A binder for this site has two kinds of chemistry to satisfy at once. The surface, on a Toll/interleukin-1 receptor domain-containing protein from Bacteroidota, mixes nonpolar side chains with charged and polar ones across a helix and the neighbouring strands and loops. Covering nonpolar surface releases water and is generally favorable, whereas covering a charge is costly unless it receives a partner.

The target sequence is: MPGKLKIFLSYSHEDEAMKVKLDRNLVGLRQGGKIDVWQDRMIMAGDVWDDEIKNAIATADIILLLISVDFNNSKYIWENELKVALERHANKTARVIPVILRTCDWTDMPYAKLQALPTGAKPISSFDDADVAYTDVARGIRAVVDYMLSQ

The starting minibinder, 73 residues long, is: MMTLEDVRKLFKAAREQLREEYESKGLEAAKEQFIQAVIFAAGGEDEEYLEKLAKEYLDELEEKYGEEFFLLN

Folding the sequences together gives this model.
Amino acid sequence: MPGKLKIFLSYSHEDEAMKVKLDRNLVGLRQGGKIDVWQDRMIMAGDVWDDEIKNAIATADIILLLISVDFNNSKYIWENELKVALERHANKTARVIPVILRTCDWTDMPYAKLQALPTGAKPISSFDDADVAYTDVARGIRAVVDYMLSQ
Amino acid sequence: MMTLEDVRKLFKAAREQLREEYESKGLEAAKEQFIQAVIFAAGGEDEEYLEKLAKEYLDELEEKYGEEFFLLN
Repeated sequence: MPGKLKIFLSYSHEDEAMKVKLDRNLVGLRQGGKIDVWQDRMIMAGDVWDDEIKNAIATADIILLLISVDFNNSKYIWENELKVALERHANKTARVIPVILRTCDWTDMPYAKLQALPTGAKPISSFDDADVAYTDVARGIRAVVDYMLSQ
Repeated sequence: MMTLEDVRKLFKAAREQLREEYESKGLEAAKEQFIQAVIFAAGGEDEEYLEKLAKEYLDELEEKYGEEFFLLN
């Protein structure tokens, strides 16, 4: 029986509003039973958040990197999430997808060679209509999910 | 490794979007959009193989149904 894919969202807290909009655009995949979504800021009473986050990124099928200047400047993300994501990409144990939220210079970043969303790596913030940008991102993610579930 | 059956499933899933591209920008634009979608879904590895596979599928559709195959239900 086909499984349910686990998606981890790696993002800077400065981008919470854009992360919420992206997450809302994944609702069809969640309600269709195809994905579970985990994120860096998940709060659980009585638990050590760091251990839960490390487990989530270590076991995710898809890792979305929500790219912005704040993402790029986060020491926590680089040391705890990006390094793991890149290792899992190199080991082919997860699909890693940069999602370009805001205009920034990422050409020299270690994730620069990965296939990014929105289409053409156009930043979401550069679209005249943000709904078009989020729809494009969601369609790209759906294509990856559908392919992975068909394997 | 992506197969022709995987490509067919991707085409079916993207049919409405591809029809819109065909109607607005024509046959070659819609073909290119589909080829890039196949490459993206598979992670971009072995792009030459993936491009050839997607083109093979599109050629098959065009041979069987003609140039308006993006309009088929």

Nothing here has been measured: the structures and all effects on binding are computed predictions. Each candidate adds script-chosen mutations to the template, the best design so far, and is compared with it. Mutations always belong to the binder.

## Candidate 1

D6E+F40E is predicted to be damaging. It lengthens an acid in the binder's first helix and replaces an aromatic ring in the second with a carboxylate. Neither template nor candidate can be placed reliably on the target, so contacts offer no explanation.

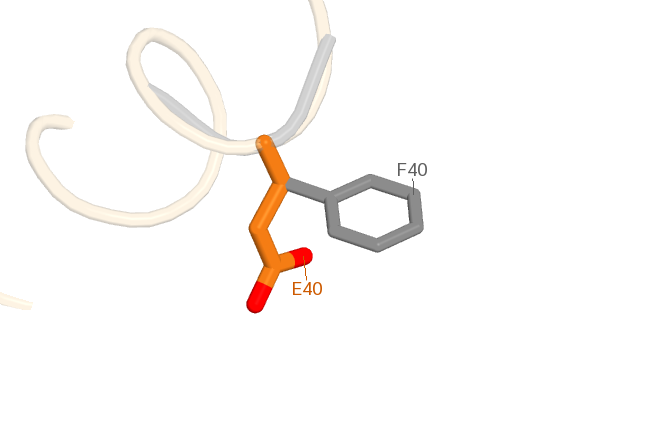
F40E, with the old binder laid onto the new pose and no target residue near enough to draw; close-ups show old side chains in gray, new ones in orange and target residues in blue. The close-ups each come from a single predicted structure, whose polar contacts are dashed; the text counts only contacts that most of the models share.

## Candidate 2

A41L+E47R is predicted to be tolerated, without improving on the template. The binder now has a defined position: Leu41, in helix 2, lies against target Ala143 and Tyr147 and makes a backbone hydrogen bond to target Arg95. Binder Arg47, in helix 3, only grazes target Gln115. These contacts bring no net gain, and neither mutation is kept.

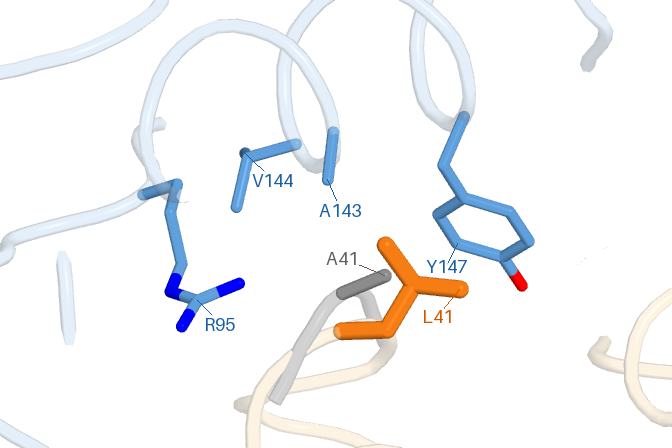
A41L with target Arg95, Ala143, Val144 and Tyr147.

## Candidate 3

For M2L+A42Q+G44L, the predicted effect is damaging. All three are loop positions, and the binding mode is uncertain before and after. Losing glycine may restrict a useful backbone conformation, but that is conjecture.

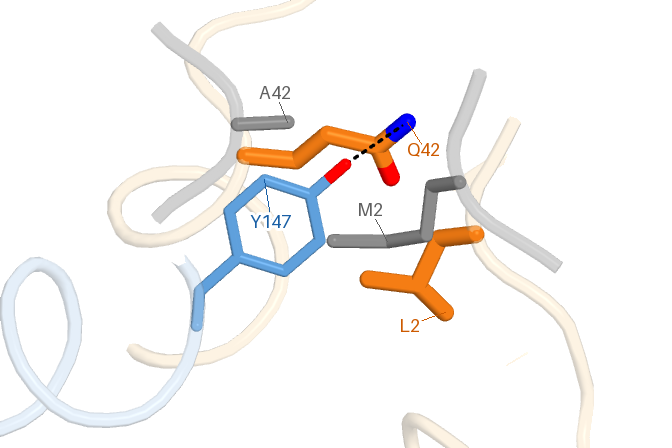
A42Q and M2L with target Tyr147.

## Candidate 4

A42P is predicted to be damaging. Proline removes a backbone NH and stiffens the loop after helix 2. With no dependable placement for either design, the loss cannot be traced to a contact.

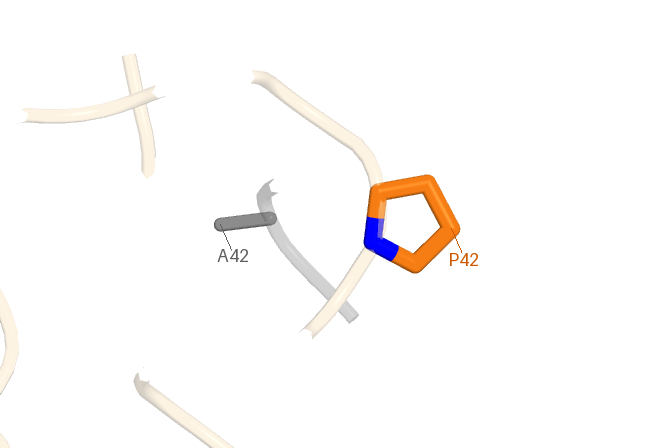
A42P, with the old binder laid onto the new pose and no target residue in range.

## Candidate 5

The prediction for L10R+F40Y+E45N is a damaging effect. Helix 1 trades a nonpolar side chain for a cation, the helix 2 ring gains a hydroxyl, and the loop loses an acid. The interface stays unresolved, and no single mutation can be blamed.

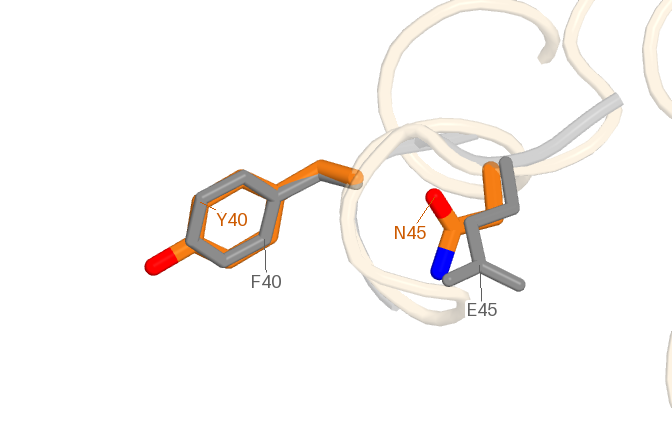
F40Y and E45N, with the old binder laid onto the new pose and no target residue close enough to show.

## Candidate 6

E45K is predicted to be tolerated, with no appreciable change. Reversing this loop charge leaves the binder's position as uncertain as before, and the starting design remains the template.

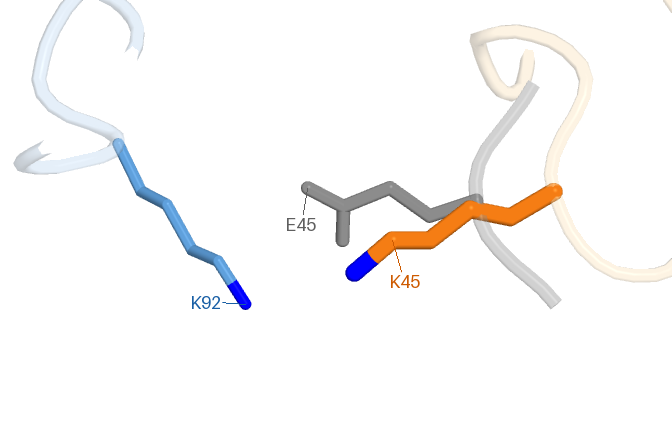
E45K with target Lys92.

## Candidate 7

Taken together, F40E+E45H+E47D is predicted to be damaging. An acid again replaces binder Phe40, while the loop loses an acid and helix 3 receives a shorter one. Every candidate so far that replaces Phe40 fares worse, but always alongside other mutations and without trustworthy contacts to say why.

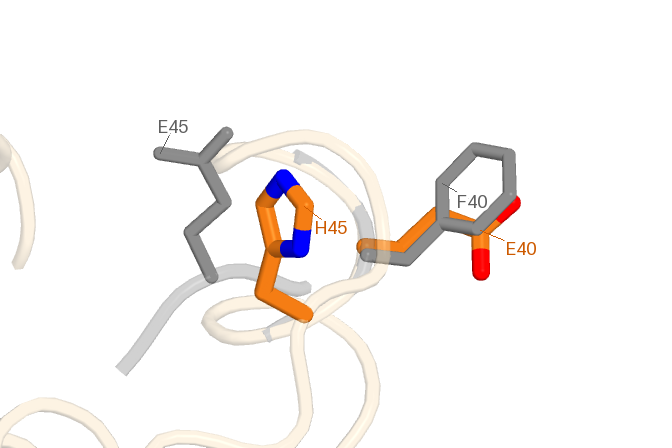
F40E and E45H, with the old binder laid onto the new pose and no target residue nearby.

## Candidate 8

D6S+E45D is predicted to be tolerated, about level with the template. Contacts can be assigned in this candidate: Ser6 in helix 1 rests on target Tyr147, and Asp45 in the loop brushes target Lys92. They may be too modest to matter, and the mutations are dropped.

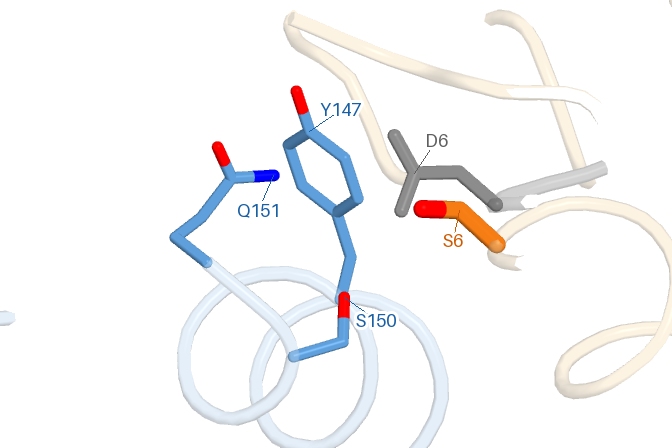
D6S with target Tyr147, Ser150 and Gln151.

## Candidate 9

L10F+Q17E is predicted to be strongly advantageous. Where the template has no settled position, the candidate lays helix 1 against the target helix. Binder Phe10 covers target Ala143, Asp146 and Tyr147, and binder Glu17 forms salt bridges with target Arg139 and Arg142.

A broad ring suits the alanine and tyrosine surface, and the arginines plausibly outweigh the repulsion between Glu17 and nearby target Asp146. This comparison cannot divide the credit. Both mutations enter the new template.

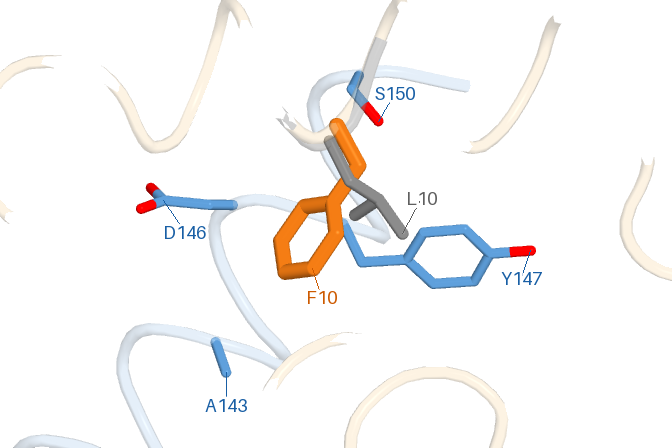
L10F, with the old binder laid onto the new pose, beside target Ala143, Asp146, Tyr147 and Ser150.

## Candidate 10

F10L+E68N is predicted to be strongly damaging. Binder Leu10 keeps the ring's contacts with target Ala143 and Tyr147 but loses Asp146. Elsewhere, binder Gln33 leaves target Arg139, while binder Asp6 and Ala41 gain contacts with target Tyr147 and Ala143, respectively. Loop position 68 has no lasting contact in either form, so altered packing around position 10 is the likelier cause, though it is not isolated.

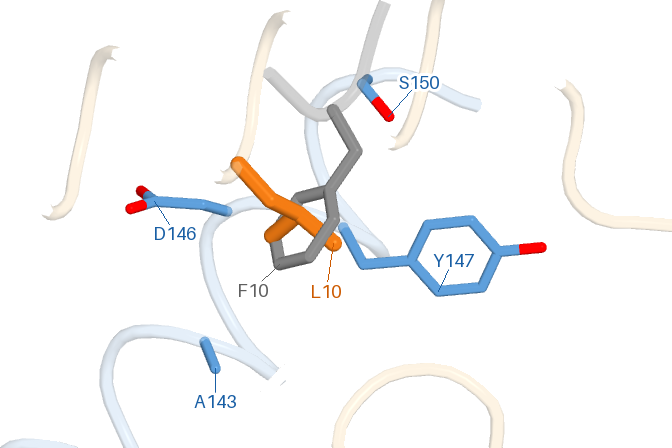
F10L with target Ala143, Asp146, Tyr147 and Ser150.

## Candidate 11

A damaging effect is predicted for F10L+G43E+G44Q. Of the ring's target partners, Leu10 retains only Tyr147. In the loop, binder Gly43 scarcely reaches target Arg95 and Gln115, whereas Glu43 forms a salt bridge with the former and a hydrogen bond to the latter's backbone. Binder Gln44 engages target His89 and Lys92 but gives up the backbone hydrogen bond from Gly44 to target Gln115.

Binder Ala13 and Gln33 also lose their packing. The new contacts apparently do not repay these losses, and the template stands.

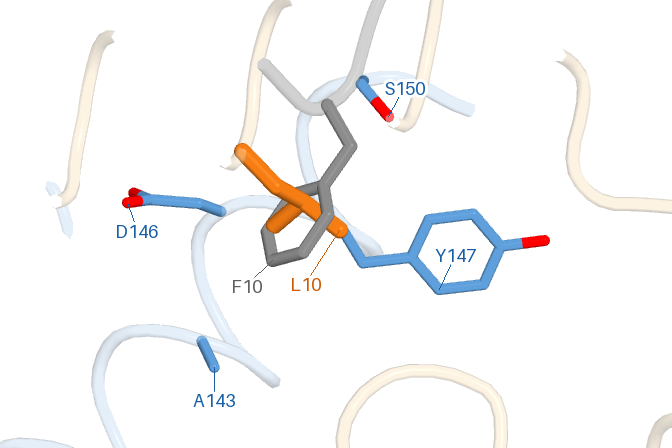
F10L beside target Ala143, Asp146, Tyr147 and Ser150.

## Candidate 12

On the present template, A42P is predicted to be strongly damaging. Binder Ala42 makes only glancing contact with target Arg95, yet with proline the whole binder loses its reliable placement. This suggests a problem of loop geometry more than the loss of a side-chain contact.

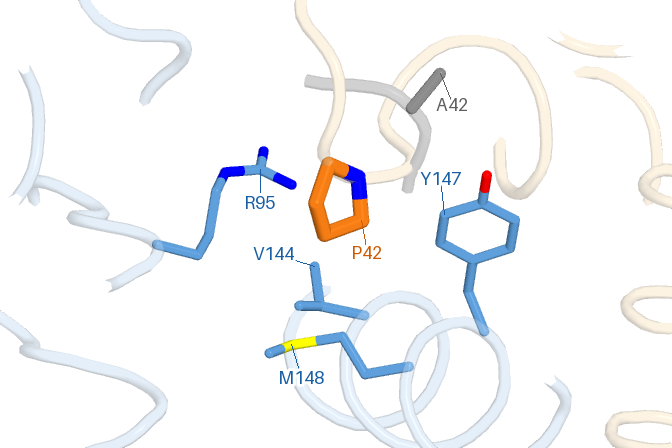
A42P, laid onto the earlier design's pose, with target Arg95, Val144, Tyr147 and Met148.

## Candidate 13

F10Y+F40T+A42K is predicted to be severely damaging. In the template, binder Phe40 nestles among target Ile97, Gln115, Leu117, Gly140 and Val144, with a backbone hydrogen bond to target Arg95. The candidate has no credible binding mode.

Threonine may underfill that largely nonpolar pocket, Lys42 may be repelled by target Arg95, and Tyr10 adds a hydroxyl to a packed ring. Any of these could contribute.

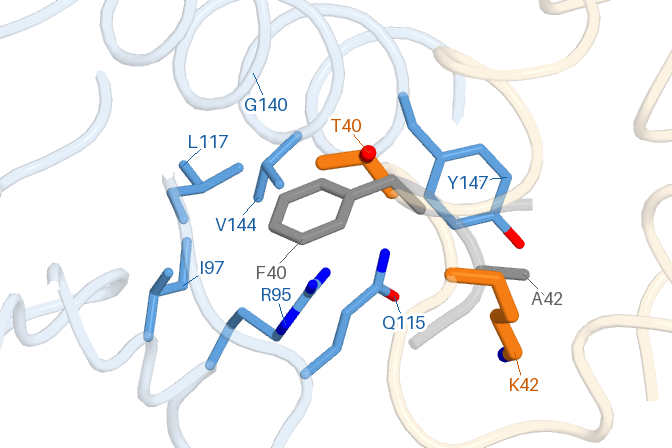
F40T and A42K with target Arg95, Ile97, Gln115, Leu117, Gly140, Val144 and Tyr147.

## Candidate 14

F10L+A14E+E68N is predicted to be advantageous. In helix 1, Ala14 hardly reaches target Asp146, but Glu14 lies against both Arg142 and Asp146. Binder Leu10 contacts target Asp146 and Tyr147, giving up Ala143, and Asn68 makes no steady contact. Binder Asp6 gains target Tyr147 and a hydrogen bond to Gln151, and binder Lys9 meets target Ser150. Binder Glu17 loses both its bridge to target Arg139 and its closeness to Asp146.

Only A14E separates this design from candidate 10, so it accounts for the reversal in this background. Its longer, acidic side chain probably suits target Arg142 well enough to offset the like charge of Asp146. All three mutations are carried forward.

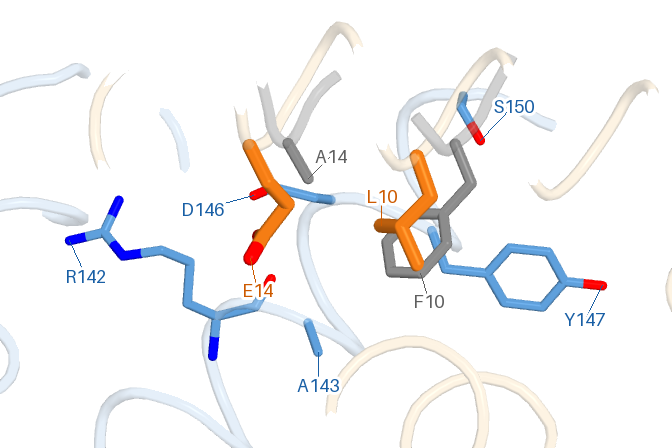
F10L and A14E with target Arg142, Ala143, Asp146, Tyr147 and Ser150.

## Candidate 15

On the present template, A42P is predicted to be advantageous, and it is kept. Binder Ala42 only skims target Arg95, whereas Pro42 sits against target Tyr147. Proline rings often pair well with aromatic faces.

The same mutation is damaging in candidates 4 and 12, so its value depends on the surrounding sequence. Perhaps the mutations of candidate 14 seat the binder so that a rigid loop now fits. Leu10 alone cannot be the reason, since candidate 4 also has it.

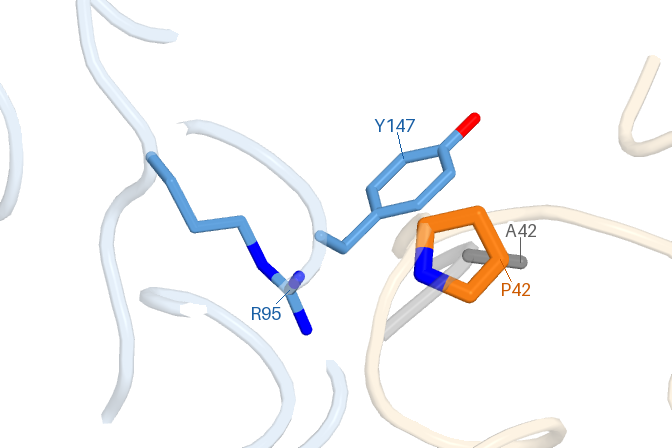
A42P with target Arg95 and Tyr147.

## Candidate 16

For D6L+E17R+E21A, the predicted effect is strongly damaging. These helix 1 mutations remove the hydrogen bond from Asp6 to target Gln151 and the salt bridges from Glu17 to target Arg142 and from Glu21 to target Arg139. No reliable complex remains. Lost charge pairing, with Arg17 now facing positive charge, is a reasonable explanation, although the individual effects are unknown.

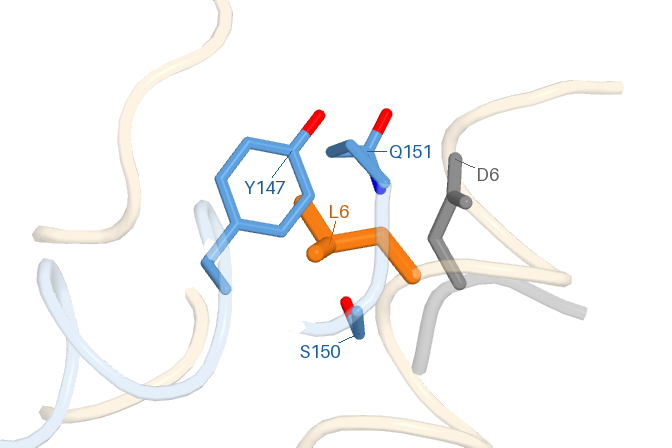
D6L, laid onto the earlier design's pose, with target Tyr147, Ser150 and Gln151.

## Candidate 17

F40Q is predicted to be strongly damaging. Binder Phe40 occupies the pocket lined by target Ile97, Gln115, Ala116, Leu117, Gly140 and Val144, and with glutamine the binder no longer docks convincingly. This single mutation isolates the importance of the position. A flexible, polar amide is presumably a poor substitute for a flat, nonpolar ring.

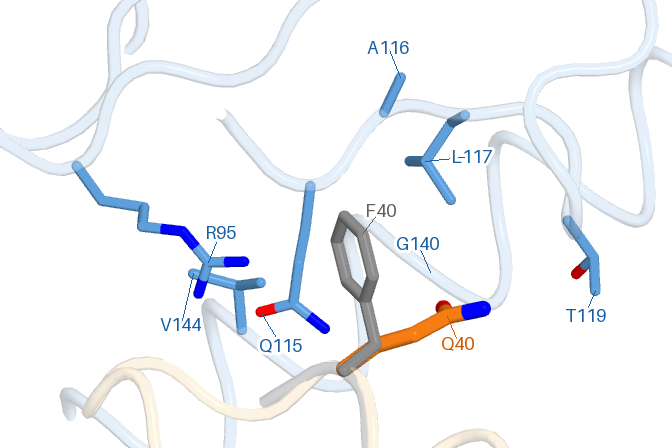
F40Q, laid onto the earlier design's pose, with target Arg95, Gln115, Ala116, Leu117, Thr119, Gly140 and Val144.

## What the target asks of a binder

The best design is candidate 15, which has a confidently modelled interface and is predicted to be far better than the start. It carries A14E+Q17E+A42P+E68N, with position 10 back at leucine.

Its sequence is: MMTLEDVRKLFKAEREELREEYESKGLEAAKEQFIQAVIFAPGGEDEEYLEKLAKEYLDELEEKYGENFFLLN

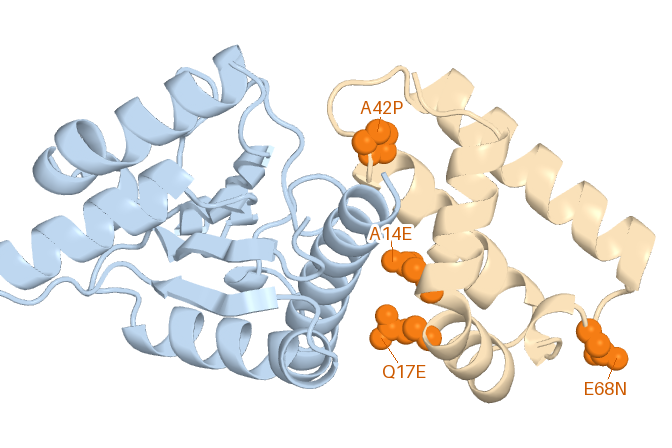
The final complex, with the target in pale blue, the binder in pale orange and side chains that differ from the start as orange spheres.

The predictions favor phenylalanine at binder position 40, filling the pocket around target Ile97, Leu117 and Val144. Backbone hydrogen bonds surround it, from binder Phe40 and Ala41 to target Arg95 and from binder Ile39 and Gly44 to target Gln115. Target Tyr147 takes mostly nonpolar cover from binder Met2, Leu10, Ala41 and Pro42. Position 10 can be phenylalanine or leucine, though the return to leucine succeeds only alongside Glu14, and Pro42 helps only in the background of candidate 14.

They also favor acids along helix 1: Glu14 and Glu17 by target Arg142, Glu21 paired with target Arg139, and Asp6 hydrogen-bonded to target Gln151. Binder Asn68 has no demonstrated role.

The predictions argue against a polar replacement for Phe40 and, less directly because the mutations come in groups, against stripping the helix 1 acids or enlarging Gly44. The preferred binder combines an aromatic anchor in the pocket, nonpolar packing around the target's tyrosine, and acids facing the arginines of the target helix.